# Designing a minibinder for a Thermothelomyces stress-response A/B barrel protein

The target is a stress-response A/B barrel domain-containing protein from Thermothelomyces.

Target sequence: MPVLQRDTLFKLAGGNKQDRDRLIEAYQVLAREARKDGKPYIADVEVRPLLDHKASQGYTLRARTSFASAEDMRYFDSECPAHKALKERVMSLGSVLAPPLVLVTELEESV

Starting binder: MSRDERLLEELIERLEEIFERFRRELEESSIEEYERRLRRAHRRVVRVYFEIVEEMEEESEFIPEATREFERQIRRLRRIYREFRRRR

Backbone model:
């Protein structure tokens, strides 16, 4: 099965470090708490502020979650209680300017 | 009318209600409260969007329009916020 990488890009109103830090913390909680069948299943969680750039179109934070399979990503998307809690944290932010942009790429190691 | 088209119409209606509620709240509030009111209106928009879009088919042809309506409403909220601030 391919390795999947799910990037979520957030566009937060400029200068709102509090909402940014809350979101970073929410992803740290996700990394610790997410379980499938009682076991950790998210292969990697990385969250980084985005530096200002003319071509960034206002996105301010990138959160990256990686999965060993499409089934694990489907579970993340639909079932995971830790992800549902993260979504509630996102919905409590007061500075979101656009829906989060989700980008998924398939990672293959070929010869 | 498809189910997802009905969901889009519900989104538009609920976003308009959020805007009108926000406008009324600004009319009744001191300028010191404006930012708190704006943040609350933002949260309402985000919540309604997720609730509606999560009910749509994953590949729904209406999701791009739902995204545009989200962004349009956020721009309207911030515009009226700036207008009210200028008056004070």
């Amino acid at each position: 099965m391919p390795v999947l990488q799910r990037d979520t890009l957030f566009k937060l109103a400029g200068g709102n470090k509090q909402d940014r830090d809350r979101l970073i913390e929410a992803y740290q909680v996700l990394a610790r708490e997410a379980r499938k069948d009682g076991k950790p299943y998210i292969a990697d969680v990385e969250v980084r502020p985005l530096l200002d750039h003319k071509a960034s179109q206002g996105y301010t934070l990138r959160a990256r979650t990686s999965f060993a399979s499409a089934e694990d990503m489907r579970y993340f998307d639909s079932e995971c209680p830790a992800h549902k809690a993260l979504k509630e944290r996102v919905m409590s932010l007061g500075s979101v300017l656009a829906p989060p942009l989700v980008l998924v790429t398939e990672l293959e190691e070929s010869v | 009318m498809s189910r997802d088209e009905r969901l889009l119409e519900e989104l538009i209606e609920r976003l308009e209600e959020i805007f009108e509620r926000f406008r009324r709240e600004l009319e009744e509030s001191s300028i010191e409260e404006y930012e708190r009111r704006l943040r609350r209106a933002h949260r309402r928009v985000v919540r309604v969007y997720f609730e509606i879009v999560e009910e749509m088919e994953e590949e729904s042809e209406f999701i791009p329009e739902a995204t545009r309506e989200f962004e349009r409403q956020i721009r309207r909220l911030r515009r009226i916020y700036r207008e009210f601030r200028r008056r004070r």

Every structure and outcome here is computed, and none is measured in an assay.

## Helices 2 and 3 against the target loop

Round 1 tries p.Tyr49Phe/p.Glu71Asn, which is predicted to leave the binder holding the target far less tightly. Tyr49, on binder helix 2, originally rests on target Pro99, and Glu71, on helix 3, meets target Ala98. The variant cannot be placed reliably, so neither the lost hydroxyl nor the shorter, neutral side chain can be blamed. The starting design stays.

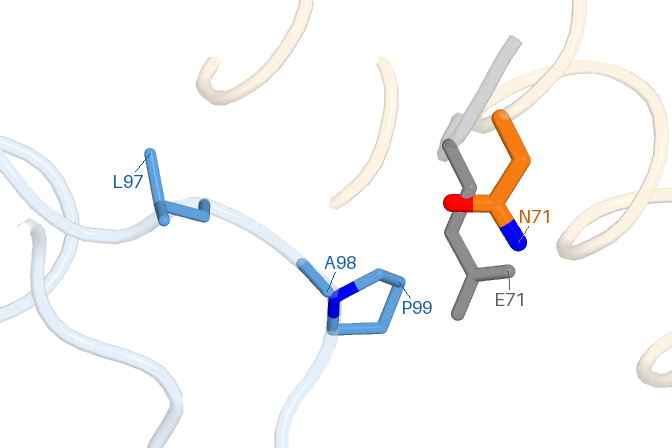
Edit p.Glu71Asn beside target Leu97, Ala98 and Pro99, with the old side chain gray, the new one orange and target residues blue. Each close-up shows one of several predicted models, with close polar atoms joined by dashes; the discussion ignores those that don't recur across predictions.

In round 2, modelling p.His42Leu suggests much poorer binding, and it is dropped. His42, on binder helix 2, lies against target Gly94 and Ser95 and hydrogen-bonds to the Val96 backbone. Leucine's forked, nonpolar tip may fit this loop badly, though no dependable complex shows how.

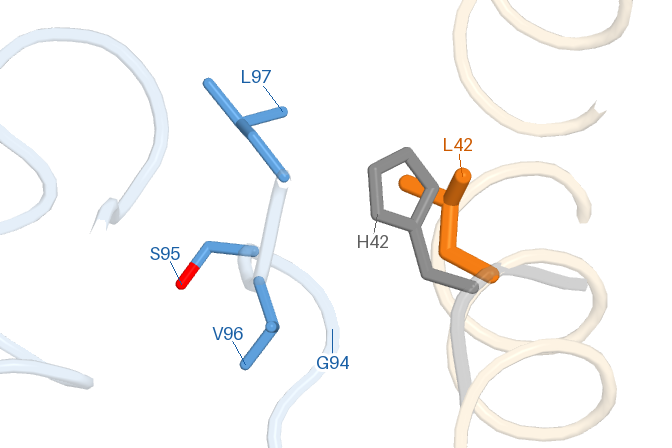
Edit p.His42Leu beside target Gly94 through Leu97.

Against the best design so far, round 3's p.Arg47Phe/p.Arg78Val loses heavily on predicted binding and is discarded. Binder Arg47 forms a salt bridge with target Glu88 and touches Met91, while binder Arg78 reaches target Leu97. Losing the charge pair could matter, but the edits are confounded and the new arrangement is uncertain.

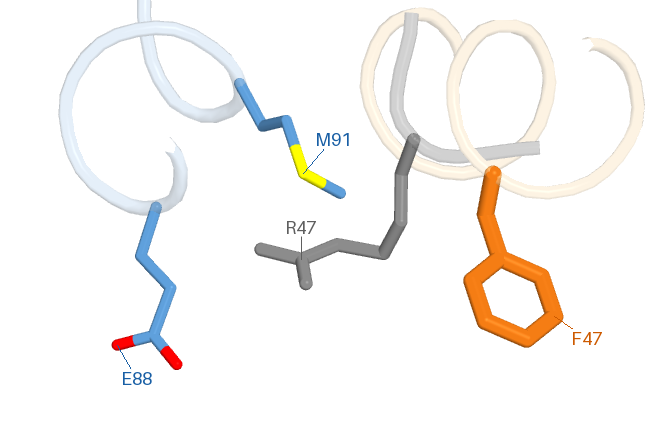
Edit p.Arg47Phe beside target Glu88 and Met91.

Following p.Arg39Phe/p.His42Thr/p.Arg78Glu in round 4, the modelled complex shows severely impaired binding, so none is kept. Phenylalanine cannot reproduce binder Arg39's salt bridge to target Asp19, and both other edits alter loop contacts. With no trustworthy placement, the cause stays open.

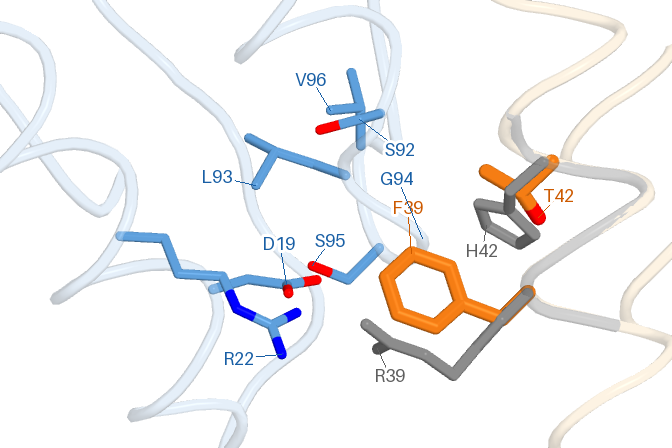
Edits p.Arg39Phe/p.His42Thr, overlaid on the earlier pose, near target Asp19, Arg22 and Ser92 through Val96.

Round 5's p.Phe50Val/p.Glu71Lys variant is predicted to be a far worse binder and is set aside. Binder Phe50 spans target Met91 and Pro100, which valine may be too small to do. The charge also reverses beside target Ala98, and no convincing complex separates these effects.

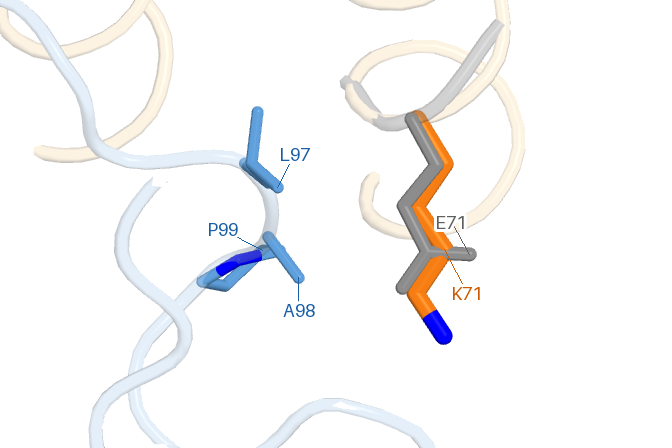
Edit p.Glu71Lys, overlaid on the earlier pose, near target Leu97 through Pro99.

Should the binder carry round 6's p.His42Leu/p.Phe70Ile, its affinity is expected to fall sharply. Binder Phe70 originally covers target Ala98 and Pro99, but the variant's contacts are unresolved. Since p.His42Leu alone causes a large loss, this says little about isoleucine. Both are dropped.

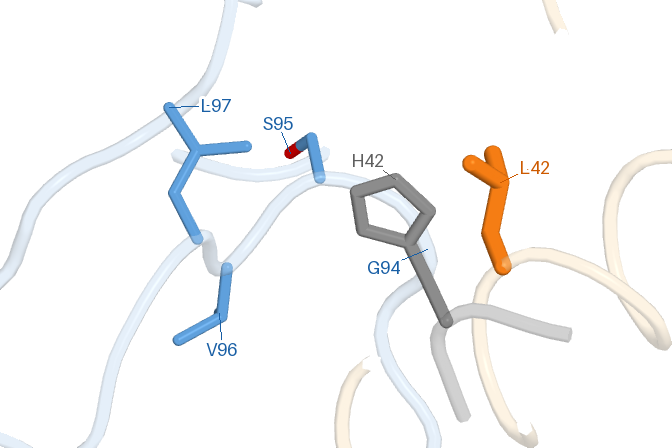
Edit p.His42Leu near target Gly94, Ser95, Val96 and Leu97.

Round 7's p.Arg47His/p.Phe70Met/p.Glu71Phe probably loosens binding, by prediction, and is not kept. Binder His47 hydrogen-bonds to target Glu88 in place of the salt bridge. Binder Met70 makes no lasting contact, while Phe71 spreads over target Met91 and Val96 through Pro99. The binder shifts and its Arg39 loses target Asp19, so the new nonpolar contacts apparently do not repay what is lost.

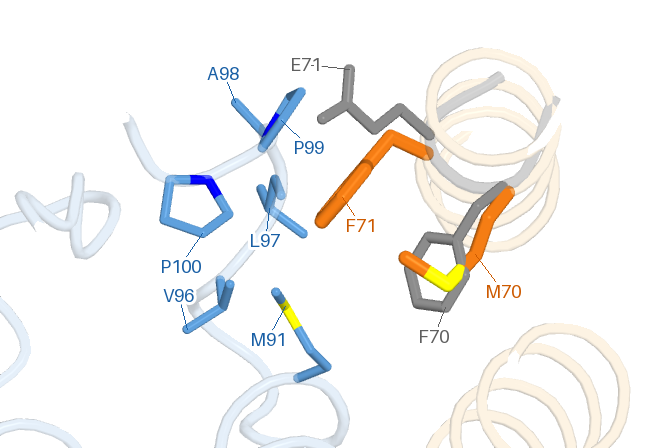
Edits p.Phe70Met/p.Glu71Phe near target Met91 and Val96 through Pro100, with the old binder overlaid on the new pose.

## The target helix and the Leu97–Pro99 stretch

In round 8, modelling p.Glu54Gln/p.Phe70Tyr/p.Ile74Leu suggests much poorer binding, and all are discarded. They neutralize binder Glu54, the partner of target Lys87, and reshape two side chains facing target Leu97 through Pro99. No reliable structure indicates which matters most.

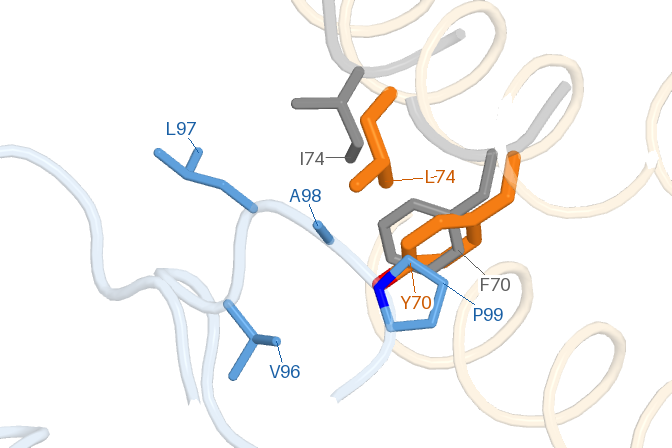
Edits p.Phe70Tyr/p.Ile74Leu beside target Val96 through Pro99.

Against the best design so far, round 9's p.Arg43Lys/p.Arg47Glu/p.Ile74Val likely loses on computed binding. Binder position 43 trades target Ser92 and Leu93 for Met91, while binder Val74 still reaches target Leu97. Binder Glu47 keeps target Met91 but loses the bridge to Glu88, which it may now repel. The starting design remains.

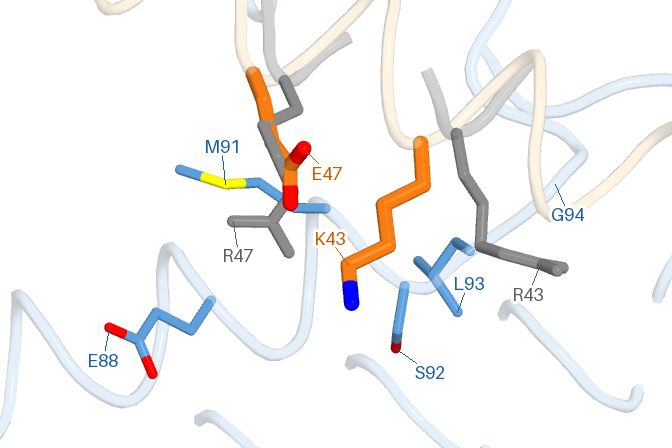
Edits p.Arg43Lys/p.Arg47Glu beside target Glu88 and Met91 through Gly94.

Following p.Ser30Pro/p.Tyr49Trp in round 10, the complex shows improved predicted binding, and both edits are carried forward. Binder position 30 sits in a loop, without stable target contact before or after. Binder Trp49 meets target Pro99 as tyrosine did. A broader aromatic face may suit that proline, or Pro30 may stiffen the binder; the unchanged contacts cannot decide.

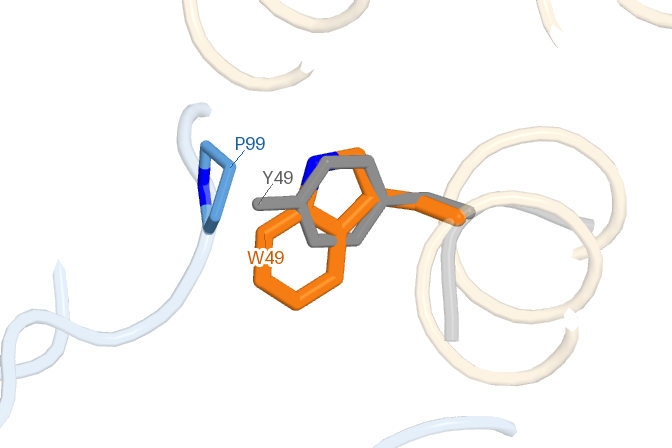
Edit p.Tyr49Trp beside target Pro99.

Round 11's p.Thr67Tyr/p.Glu71Thr/p.Arg78Val variant is predicted to bind far worse than the best design so far and is dropped. Binder Tyr67 retains the contact with target Pro99, but Thr71 loses target Ala98, and Val78 gives up a glancing contact with target Leu97. Binder His42's hydrogen bond also disappears, suggesting that the disturbance extends beyond helix 3.

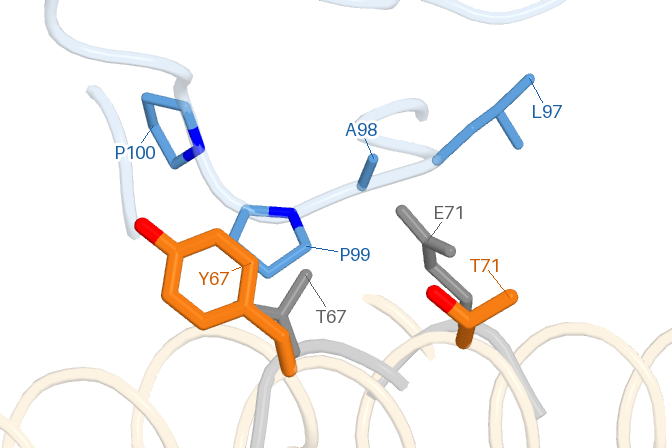
Edits p.Thr67Tyr/p.Glu71Thr beside target Leu97 through Pro100.

## Around the backbone of target Val96

Should the binder carry round 12's p.His42Met, its affinity is expected to rise, and the edit is kept. Binder Met42 gives up the hydrogen bond to target Val96 but touches Ser95 as well as Gly94, and binder Arg78 settles against target Leu97. That bond is therefore dispensable here. Flexible, unbranched methionine may follow the loop better than leucine, although leucine was tried in the starting design.

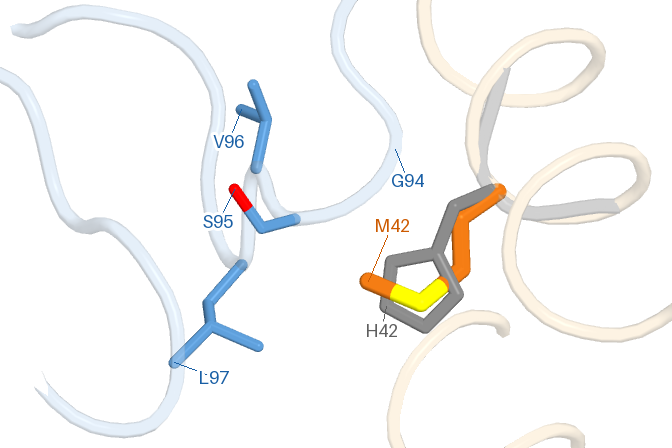
Edit p.His42Met beside target Gly94 through Leu97.

Round 13's p.Phe70Tyr/p.Arg82Glu is predicted to leave the binder attached less tightly and is discarded. Binder Tyr70 keeps target Leu97 through Pro99 and adds a hydrogen bond to the Val96 backbone. Binder position 82 has no persistent contact either way. The contacts do not explain the loss; burying a hydroxyl or reversing a charge might.

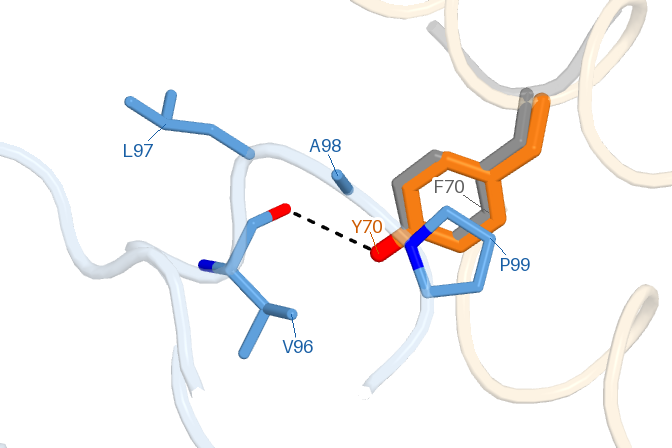
Edit p.Phe70Tyr beside target Val96 through Pro99.

## Opposite target Lys87

In round 14, modelling p.Glu54Arg suggests poorer binding, so glutamate stays. Arg54, on binder helix 2, loses the salt bridge to target Lys87 and finds no replacement, as one would expect when two positive groups face each other.

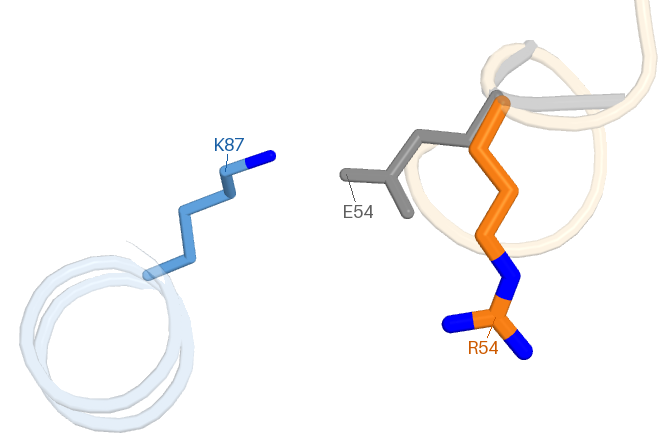
Edit p.Glu54Arg beside target Lys87.

Against the best design so far, round 15's p.Glu54Asp roughly ties on predicted binding. The shorter acid still pairs with target Lys87, suggesting that charge matters more than length here. The binder retains Glu54.

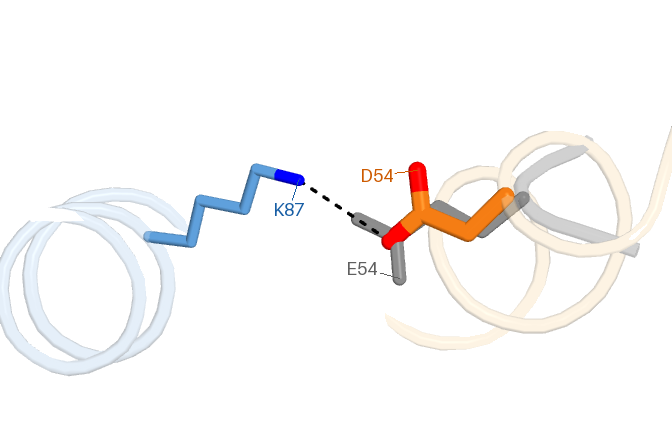
Edit p.Glu54Asp beside target Lys87.

## Where the target helix meets the loop

Following p.Arg43Met/p.Phe70Arg in round 16, the modelled complex shows greatly impaired binding, and both are dropped. Binder Arg43 had lain along target Ser92 through Gly94, and Phe70 along target Leu97 through Pro99. A charge plausibly suits that second, nonpolar patch poorly, but the variant has no credible placement and neither edit is isolated.

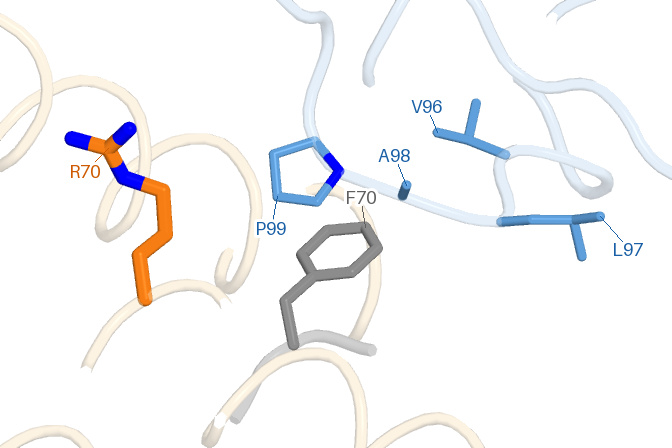
Edit p.Phe70Arg, overlaid on the earlier pose, near target Val96 through Pro99.

Round 17's p.Met42Asn/p.Val46Thr/p.Arg78Tyr variant is predicted to be a better binder, and all three edits are carried forward. Binder Asn42 keeps target Gly94 and Ser95 and restores the hydrogen bond to the Val96 backbone. Binder Thr46 keeps target Met91 but loses Val96, while binder Tyr78 takes over against target Leu97. Binder Phe50 and Phe70 gain target Val90 and Val96, respectively. A small amide seems well suited to exposed backbone, but the credit belongs to the set.

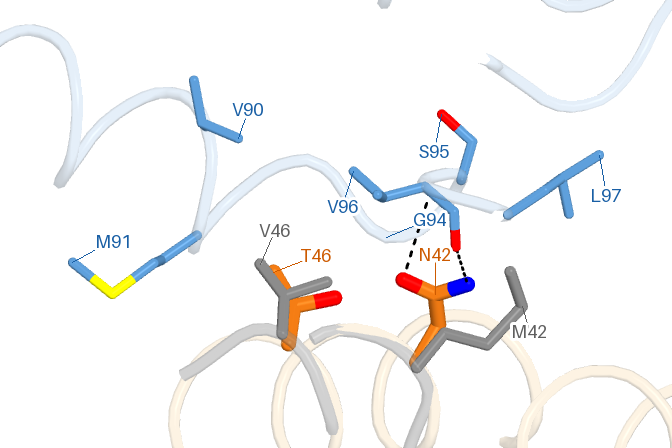
Edits p.Met42Asn/p.Val46Thr beside target Val90, Met91 and Gly94 through Leu97.

Should the binder carry round 18's p.Arg39Lys/p.Arg43Glu/p.Arg47Phe, its affinity is expected to fall, so none is adopted. Binder Lys39 preserves the bridge to target Asp19 and a hydrogen bond to the Leu93 backbone. However, binder Glu43 retains only target Ser92, and Phe47 keeps target Met91 without the Glu88 bridge. Those losses are the likelier causes.

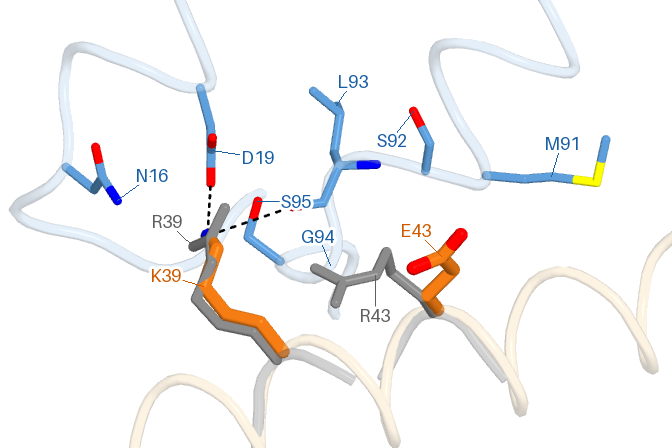
Edits p.Arg39Lys/p.Arg43Glu near target Asn16, Asp19 and Met91 through Ser95.

## The whole interface

The best design overall comes from round 17. It carries p.Ser30Pro/p.His42Asn/p.Val46Thr/p.Tyr49Trp/p.Arg78Tyr and is predicted to bind far better than the start, with a confidently modelled interface.

Final binder: MSRDERLLEELIERLEEIFERFRRELEESPIEEYERRLRRANRRVTRVWFEIVEEMEEESEFIPEATREFERQIRRLYRIYREFRRRR

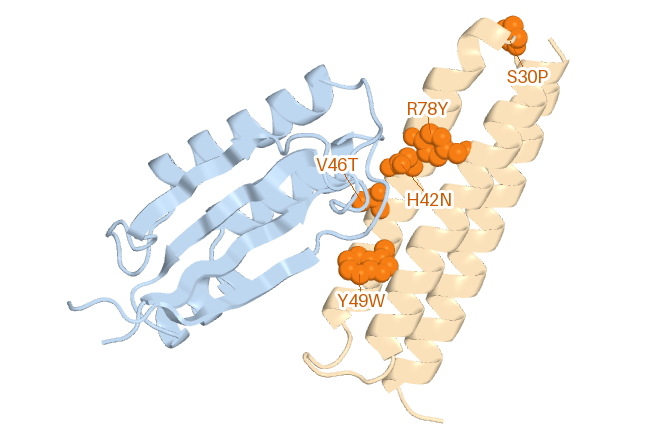
The final complex, with the target pale blue, the binder pale orange and side chains that differ from the start as orange spheres.

On binder helix 2, the predictions favor complementary charges: a positive residue at 39 for target Asp19, arginine at 47 for target Glu88, and either acid at 54 for target Lys87. Only the last pairing is tested alone. They also favor keeping binder Arg43 along target Ser92 through Gly94. At binder position 42, methionine suits the loop, as does asparagine alongside Thr46 and Tyr78.

For the nonpolar surface, the predictions favor binder aromatics: Trp49 on target Pro99 (introduced with binder Pro30), Phe50 on target Val90, Met91 and Pro100, and Phe70 along target Val96 through Pro99. Binder Thr67, Glu71, Ile74 and Tyr78 complete the cover of that loop.

They argue against leucine at binder position 42 and arginine at 54. Every variant replacing binder Arg47, Phe70 or Glu71 also fares worse, though always with other edits present, so treat those as positions to change cautiously.